A nanobody against Actinocorallia 5-hydroxyisourate hydrolase

The binder covers a patch of 5-hydroxyisourate hydrolase from Actinocorallia where several strands, a short helix and nearby loops meet, mixing prolines with charged and polar side chains. Nothing here is measured in the laboratory: both the structures and the changes in binding are computed.

Target: MSITIKVVDTVQGRPARDIPARLDAYDGTTWGPVGEDVTDAAGRIAFDAPGDGPFRARLGVGQYFRSAFPEVQVIFDPAAGRSLHVHIAPHAYSAAVVAE

Starting nanobody: QVQLVESGGGSVQAGGSLRLSCVASGDTSSIFNMGWFRQAPGKEREGVAALNTRNGYTYYADSVKGRFTVSLDNAKNTVYLQMNSLKPEDTALYYCAASSRILFYGEFFTDYDYWGQGTQVTVSA

A model of the two together, with the target as the first chain:
């Protein structure tokens, strides 16, 4: 299935480009790699992921700016939505799973 | 395949400076991280400095922070290590390394696929 991650810099109110990201899929026993890349100019990455999840997104927020979170990890269920929206600031973040 | 060739090693007195170079050749478009490692006689090889080639992020071992600077010239496929305020304990064989993986917190000195031959740095008291 297609999994999309979007990262937004809430300090500047714009897409967070060049955020390193890794996606893993759970197979019922262990986490396996799906792929890795950096966010594009729109702050987006897409992966073609096997199975029905759950998935784990690993985001290198500390490489984008100085952050209290050198990285952010989010485990999510694709049944609730296949788009993960992450909003980042130096001392806070939020994550939402969005349908479509 | 990626090949890495270091240069710039030598002998210097404590407090001196050296600049190491590492030229990458081959399929360099697949490289996401480059770094410098060192191994002193009788010691384990340790990470010194690392750089993400896509976003320019740098990470340093605590022992060299503030004294060493890693940088990349993408046009020349060359990574540099500027070493200032050198101490006798910096004496080691210095290796350039490259990774085809994006490295995250706690991984900056692991999972390197390609290695150079090493260049000797000797710092006398």
């Amino acid at each position: 299935m297609s999994i999309t991650i979007k990262v937004v810099d809430t300090v500047q109110g714009r897409p967070a480009r060049d955020i390193p990201a890794r996606l893993d899929a759970y197979d019922g026993t262990t986490w396996g790699p799906v792929g890795e890349d950096v966010t594009d100019a729109a702050g987006r990455i897409a992966f073609d992921a096997p199975g029905d999840g759950p998935f784990r997104a690993r985001l290198g927020v500390g490489q984008y700016f100085r952050s209290a979170f050198p990285e952010v990890q989010v485990i999510f269920d694709p049944a609730a939505g296949r788009s993960l929206h992450v909003h980042i600031a130096p001392h806070a973040y939020s994550a939402a799973v969005v349908a479509e | 395949q990626v090949q890495l060739v270091e240069s710039g090693g030598g002998s210097v007195q404590a407090g001196g400076s050296l600049r190491l170079s590492c030229v990458a050749s081959g399929d360099t478009s697949s490289i996401f991280n480059m770094g410098w490692f060192r191994q002193a006689p009788g010691k384990e090889r340790e990470g010194v400095a690392a750089l993400n080639t896509r976003n320019g992020y740098t990470y340093y071992a605590d022992s060299v922070k503030g004294r060493f600077t890693v940088s990349l010239d993408n046009a020349k496929n060359t990574v540099y290590l500027q070493m200032n305020s050198l101490k006798p304990e910096d004496t080691a064989l210095y290796y350039c390394a490259a990774s085809s993986r994006i490295l995250f917190y706690g991984e900056f000195f692991t999972d390197y696929d390609y290695w150079g031959q090493g260049t000797q740095v000797t710092v006398s008291a």

Numbering runs sequentially along each chain rather than following an antibody scheme. All mutations are in the nanobody, and target residues are marked as such. Each variant is built on and compared with the current lead, initially the starting design.

(1) Y57H+E107Y changes a CDR2 tyrosine resting on target Q63 and a CDR3 glutamate that forms salt bridges with target R22 and R58. The variant is a far poorer predicted binder and is dropped. It has no reliable docking position. Losing the acid opposite two arginines is a plausible cause, though the histidine may also contribute.

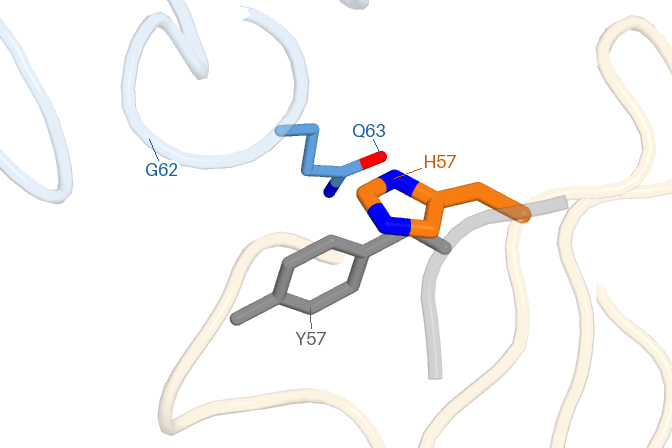
Y57H beside target G62 and Q63, with the old side chain gray, the new one orange and target residues blue. These views use one predicted model apiece and draw its polar contacts as dashes; the text follows the consensus of the predictions, so the two can differ.

(2) N33V+N55T replaces a CDR1 asparagine with no steady target contact and a CDR2 asparagine hydrogen-bonded to target Q63. The pair outperforms in silico and becomes the current lead. V33 makes no steady contact either, but T55 touches target D18 and Q63 and hydrogen-bonds to the latter's backbone. Binder R54 and Y57 gain contact with target D18 and G62, respectively, while CDR3 loses some contacts. Threonine's compact, branched shape may seat CDR2 better, although neither mutation is tested alone.

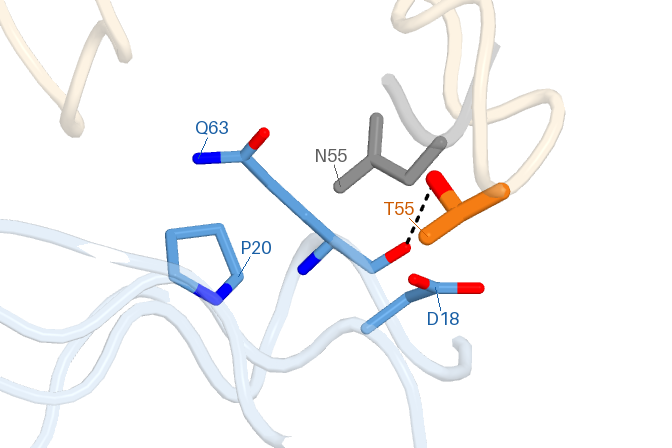
N55T with target D18, P20 and Q63.

(3) N52L+Y105S alters a CDR2 asparagine that hydrogen-bonds to target Q63 and a CDR3 tyrosine lying against target P70. It ranks far worse, and the lead stands. L52 touches target Q63 but cannot hydrogen-bond through its side chain, S105 has no steady partner, and binder T55 loses its hydrogen bond. Weakening both loops probably outweighs the contacts gained elsewhere in CDR3.

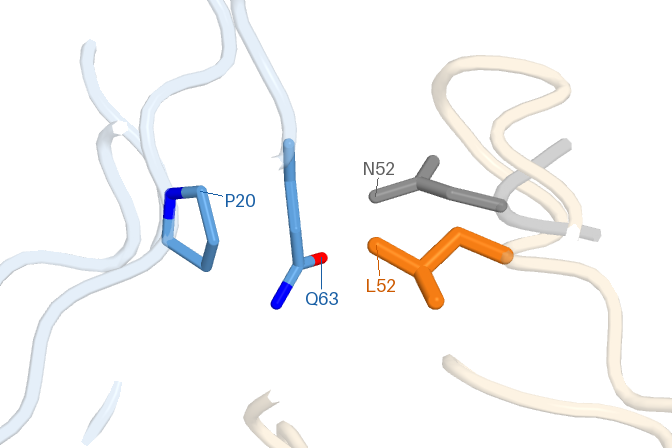
N52L with target P20 and Q63.

(4) Y57R exchanges the ring covering target G62 and Q63 for a long, positive side chain. The variant underperforms heavily in silico and is set aside. R57 still touches target Q63 and hydrogen-bonds to the backbone of target G62, but it lies close to target R66. Charge repulsion and the missing ring may cost more than the new bond returns.

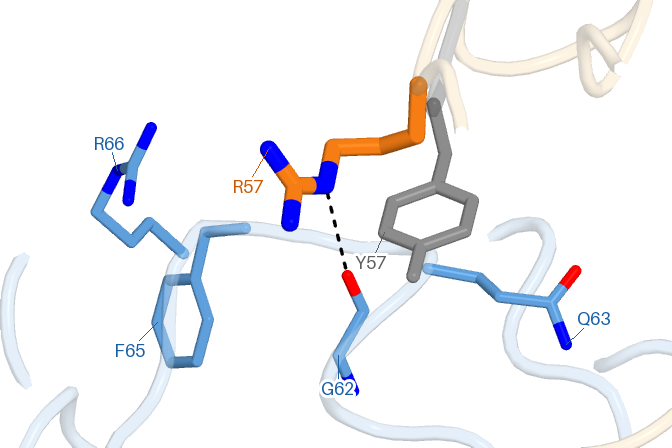
Y57R with target G62, Q63, F65 and R66.

(5) Y57R+F104L repeats that mutation and also shrinks the CDR3 phenylalanine contacting target P20, A21, R22 and R58. This is a better predicted binder, and both mutations enter the current lead. L104 keeps those partners except target A21. Binder I102 picks up that residue and a backbone hydrogen bond to target R22 while leaving target D37, and binder F32 reaches target V38. R57 remains near target R66. Since Y57R alone ranks far worse, the gain points to F104L, whose smaller side chain may let CDR3 settle more comfortably.

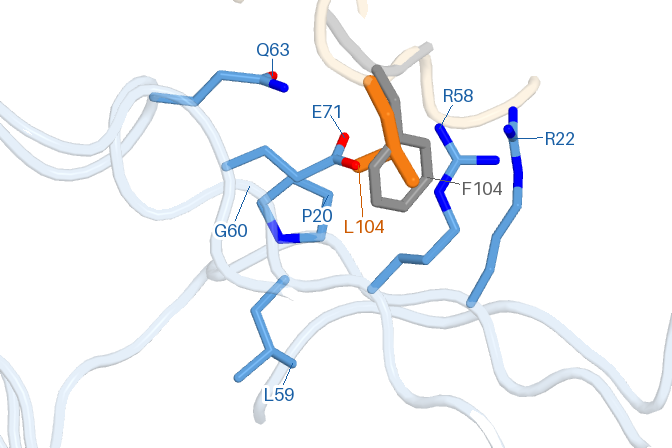
F104L with target P20, R22, R58 and neighboring residues.

(6) F108M replaces a CDR3 ring that leans on target Q63. It ranks worse and is not kept. Methionine touches the same residue, so the contacts do not explain the decline. A flexible chain may simply support the glutamine less well than a flat ring.

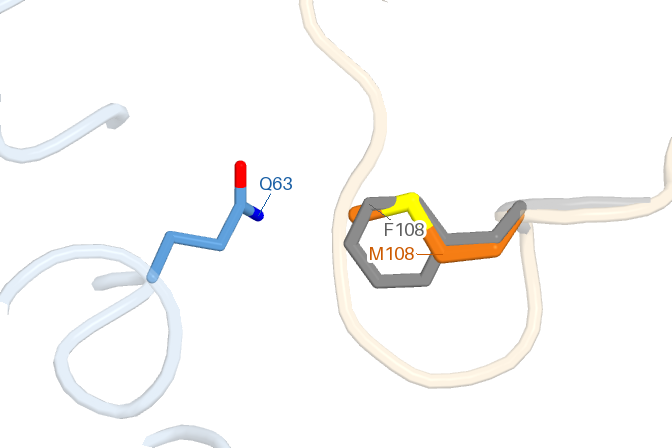
F108M beside target Q63.

(7) I102W enlarges the CDR3 isoleucine that sits against target P20, A21 and E36 and hydrogen-bonds through its backbone to target R22. Predicted binding is far poorer, leaving the lead unchanged. No dependable complex emerges, which suggests that tryptophan is too bulky for this spot on the strands.

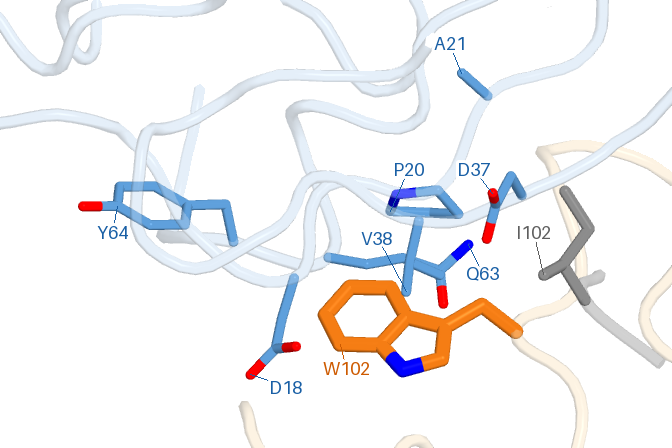
I102W with target P20, A21, D37, V38 and neighboring residues.

(8) T55N+L104F restores two starting residues, replacing the threonine bonded to the backbone of target Q63 and the leucine against target P20, R22 and R58. The variant ranks far worse and is discarded. Its placement is uncertain. The result agrees with variant 4, which also pairs R57 with F104, but the share due to T55N is unknown.

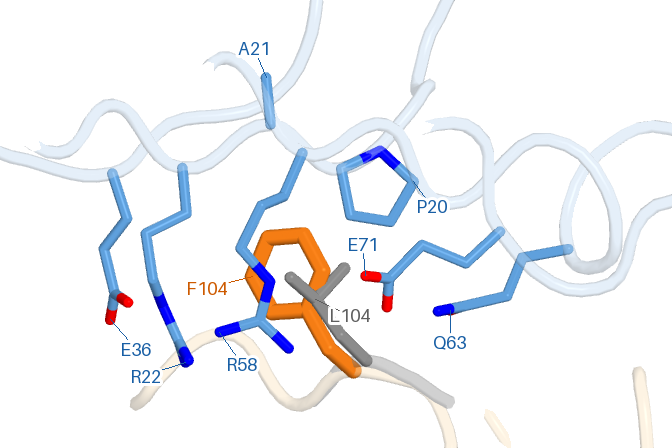
L104F with target P20, A21, R22, R58 and neighboring residues.

(9) N52Y puts a large ring in place of the amide hydrogen-bonded to target Q63. In silico it underperforms by a wide margin and is not retained. No convincing binding mode is found. Tyrosine can form hydrogen bonds, but its hydroxyl lies much farther from the backbone, so it probably crowds the site without replacing asparagine's bond.

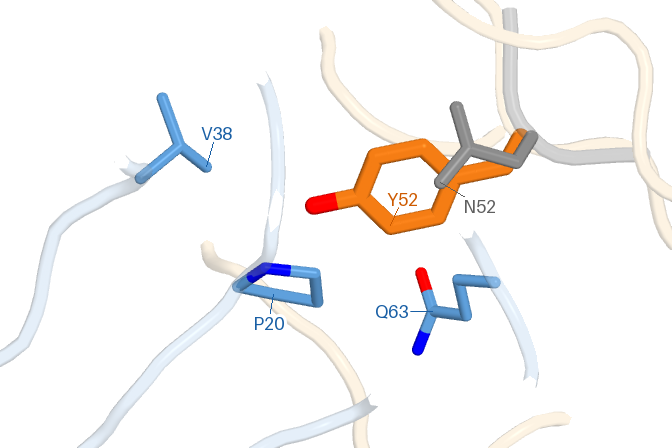
N52Y with target P20, V38 and Q63.

(10) I102L+E107F changes the isoleucine on target P20, A21 and E36 together with the glutamate paired with target R22 and R58. The result is a much poorer predicted binder, and the lead holds. The nanobody has no well-defined position. Phenylalanine cannot form the salt bridges, and leucine's different branching may add to the loss.

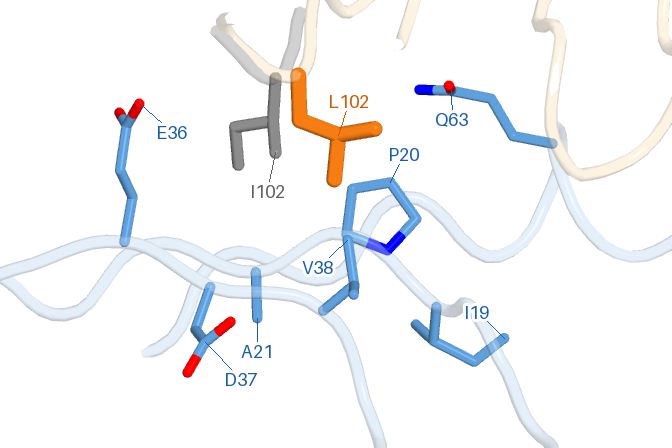
I102L, with the variant laid onto the earlier design's pose, near target P20, A21, E36 and D37.

(11) N52Y+F108I alters two residues that meet target Q63, one through a hydrogen bond and one through its ring. It ranks far worse and goes no further. The docking is again unreliable. N52Y alone is enough to do this, so the variant shows only that F108I does not rescue it.

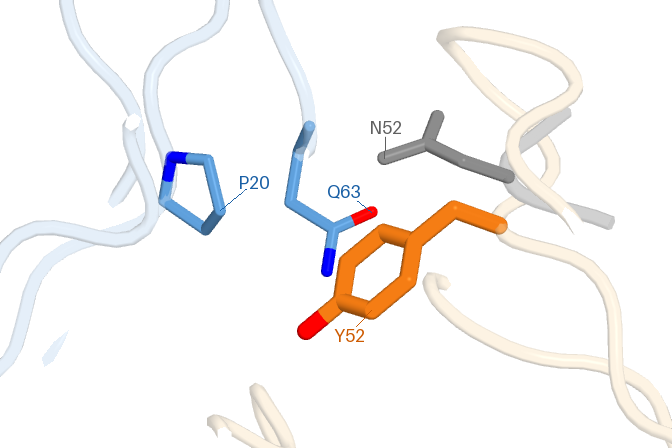
N52Y beside target P20 and Q63.

(12) E107N+F108L removes the charge facing target R22 and R58 and the ring on target Q63. This variant underperforms severely in silico and is dropped, with no trustworthy interface to inspect. Asparagine is polar but shorter and neutral, so it is probably a poor substitute opposite the arginines. The effect of F108L cannot be separated out.

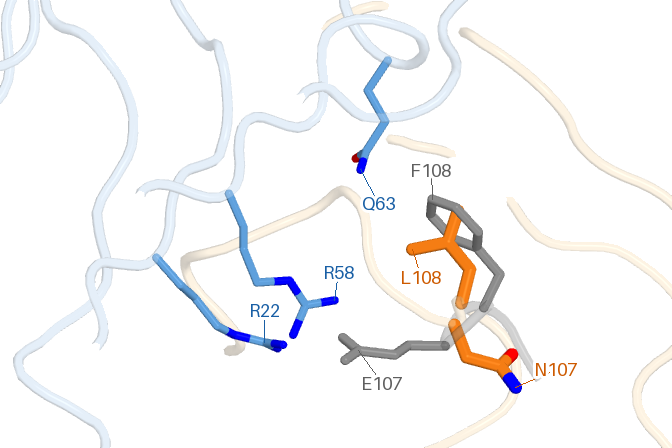
E107N+F108L, laid onto the earlier design's pose, with target R22, R58 and Q63.

(13) L104H+Y105D replaces the leucine on target P20, R22 and R58 and the tyrosine that touches target P70 and E71, with a backbone hydrogen bond to the latter. The pair ranks far worse, so neither is carried forward. No firm placement is obtained. Histidine brings polarity to a position filled by hydrocarbon, and aspartate could be repelled by target E71. Either might be responsible.

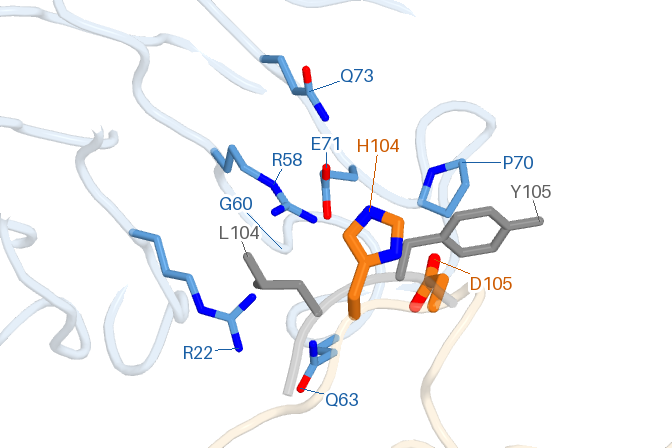
L104H+Y105D, laid onto the earlier design's pose, with target R22, R58, P70 and E71.

(14) L104R+E107Y changes the leucine and the glutamate that both contact target R22 and R58. It is a far poorer predicted binder, and the lead remains. The model cannot place it with confidence. Adding a positive charge beside two arginines while removing their counter-charge is likely to be unfavorable on both counts.

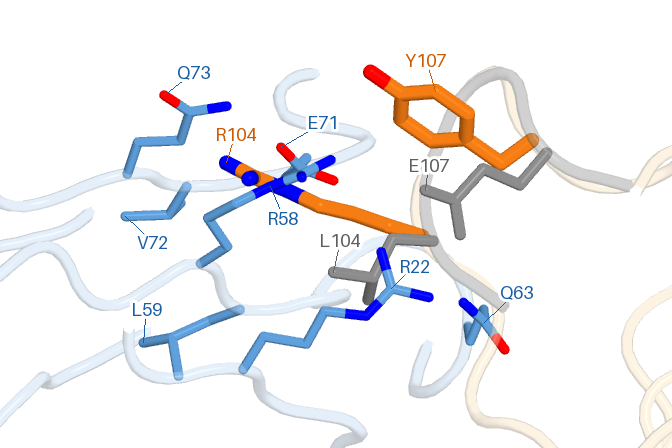
L104R+E107Y, laid onto the earlier design's pose, with target R22, R58 and neighboring residues.

(15) R57F replaces the arginine that hydrogen-bonds to the backbone of target G62 and touches target Q63 and R66. The variant strongly outperforms in silico and takes over as the current lead. F57 lies against target G62 and Q63, and the like-charge pairing is gone. A neutral ring appears to suit this helix, where glycine leaves the backbone exposed. The gain comes despite losing both the arginine's hydrogen bond and the one between binder I102 and target R22.

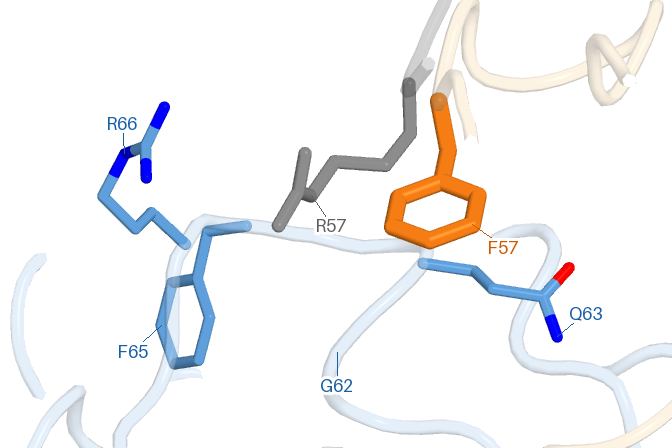
R57F with target G62, Q63, F65 and R66.

(16) I102A trims the side chain resting on target P20, A21 and E36. It ranks worse, and isoleucine stays. Of those three, alanine reaches only target P20. Its backbone regains the hydrogen bond to target R22, but binder Y105 loses its own to target E71. The smaller side chain probably leaves too much of the strand surface uncovered.

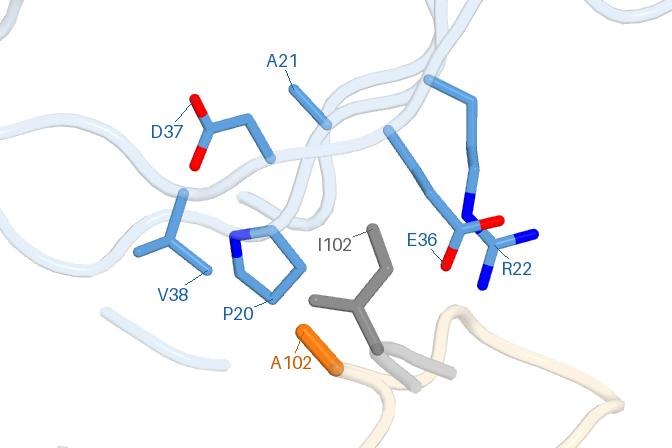
I102A with target P20, A21, R22, E36 and neighboring residues.

(17) Y105F removes the hydroxyl from the tyrosine that lies on target P70 and hydrogen-bonds through its backbone to target E71. Predicted binding is about the same, and the lead is kept. F105 preserves both interactions and also touches target E71, while binder R101 meets target E36. The hydroxyl therefore seems dispensable.

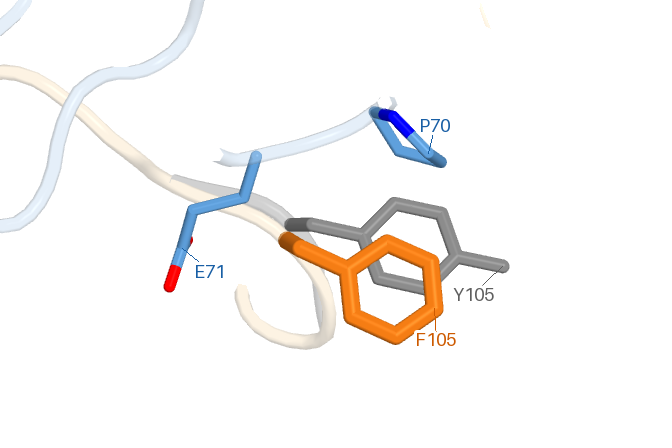
Y105F beside target P70 and E71.

The best design is variant 15, which carries N33V+N55T+Y57F+F104L relative to the start. It is a far better predicted binder than the starting nanobody, and its interface is modelled with confidence.

Final nanobody: QVQLVESGGGSVQAGGSLRLSCVASGDTSSIFVMGWFRQAPGKEREGVAALNTRTGFTYYADSVKGRFTVSLDNAKNTVYLQMNSLKPEDTALYYCAASSRILLYGEFFTDYDYWGQGTQVTVSA

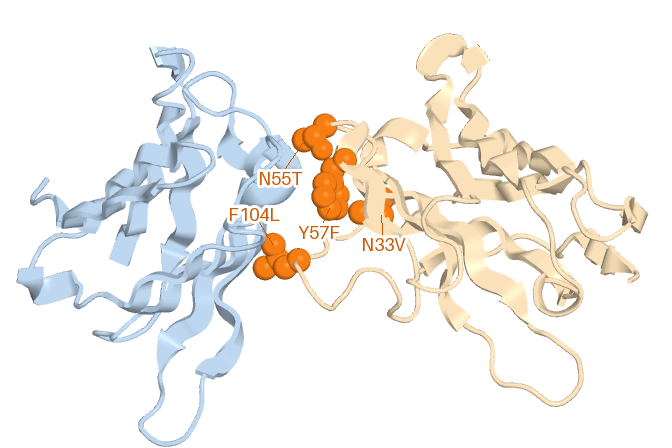
The whole final complex, with the target pale blue, the binder pale orange and side chains that differ from the start as orange spheres.

The predictions favor a binder that surrounds target Q63. Binder N52 offers it a small hydrogen-bonding amide, T55 and the L103 backbone add further hydrogen bonds, and rings at binder positions 57 and 108 lie against it. Over the target's strands, they favor medium-sized hydrophobic side chains: isoleucine at binder position 102 and leucine at 104, either side of L103 and both touching target P20. They also favor an acid at binder position 107 facing target R22 and R58, although E107 is only ever replaced alongside another mutation. Against target P70, tyrosine and phenylalanine serve about equally at binder position 105.

The predictions argue against bulky rings at binder positions 52 and 102, trimming 102 to alanine, swapping the ring at 108 for methionine, and placing positive charge near the target's arginines. An extra hydrogen bond does not appear to make up for a side chain of unsuitable size or charge.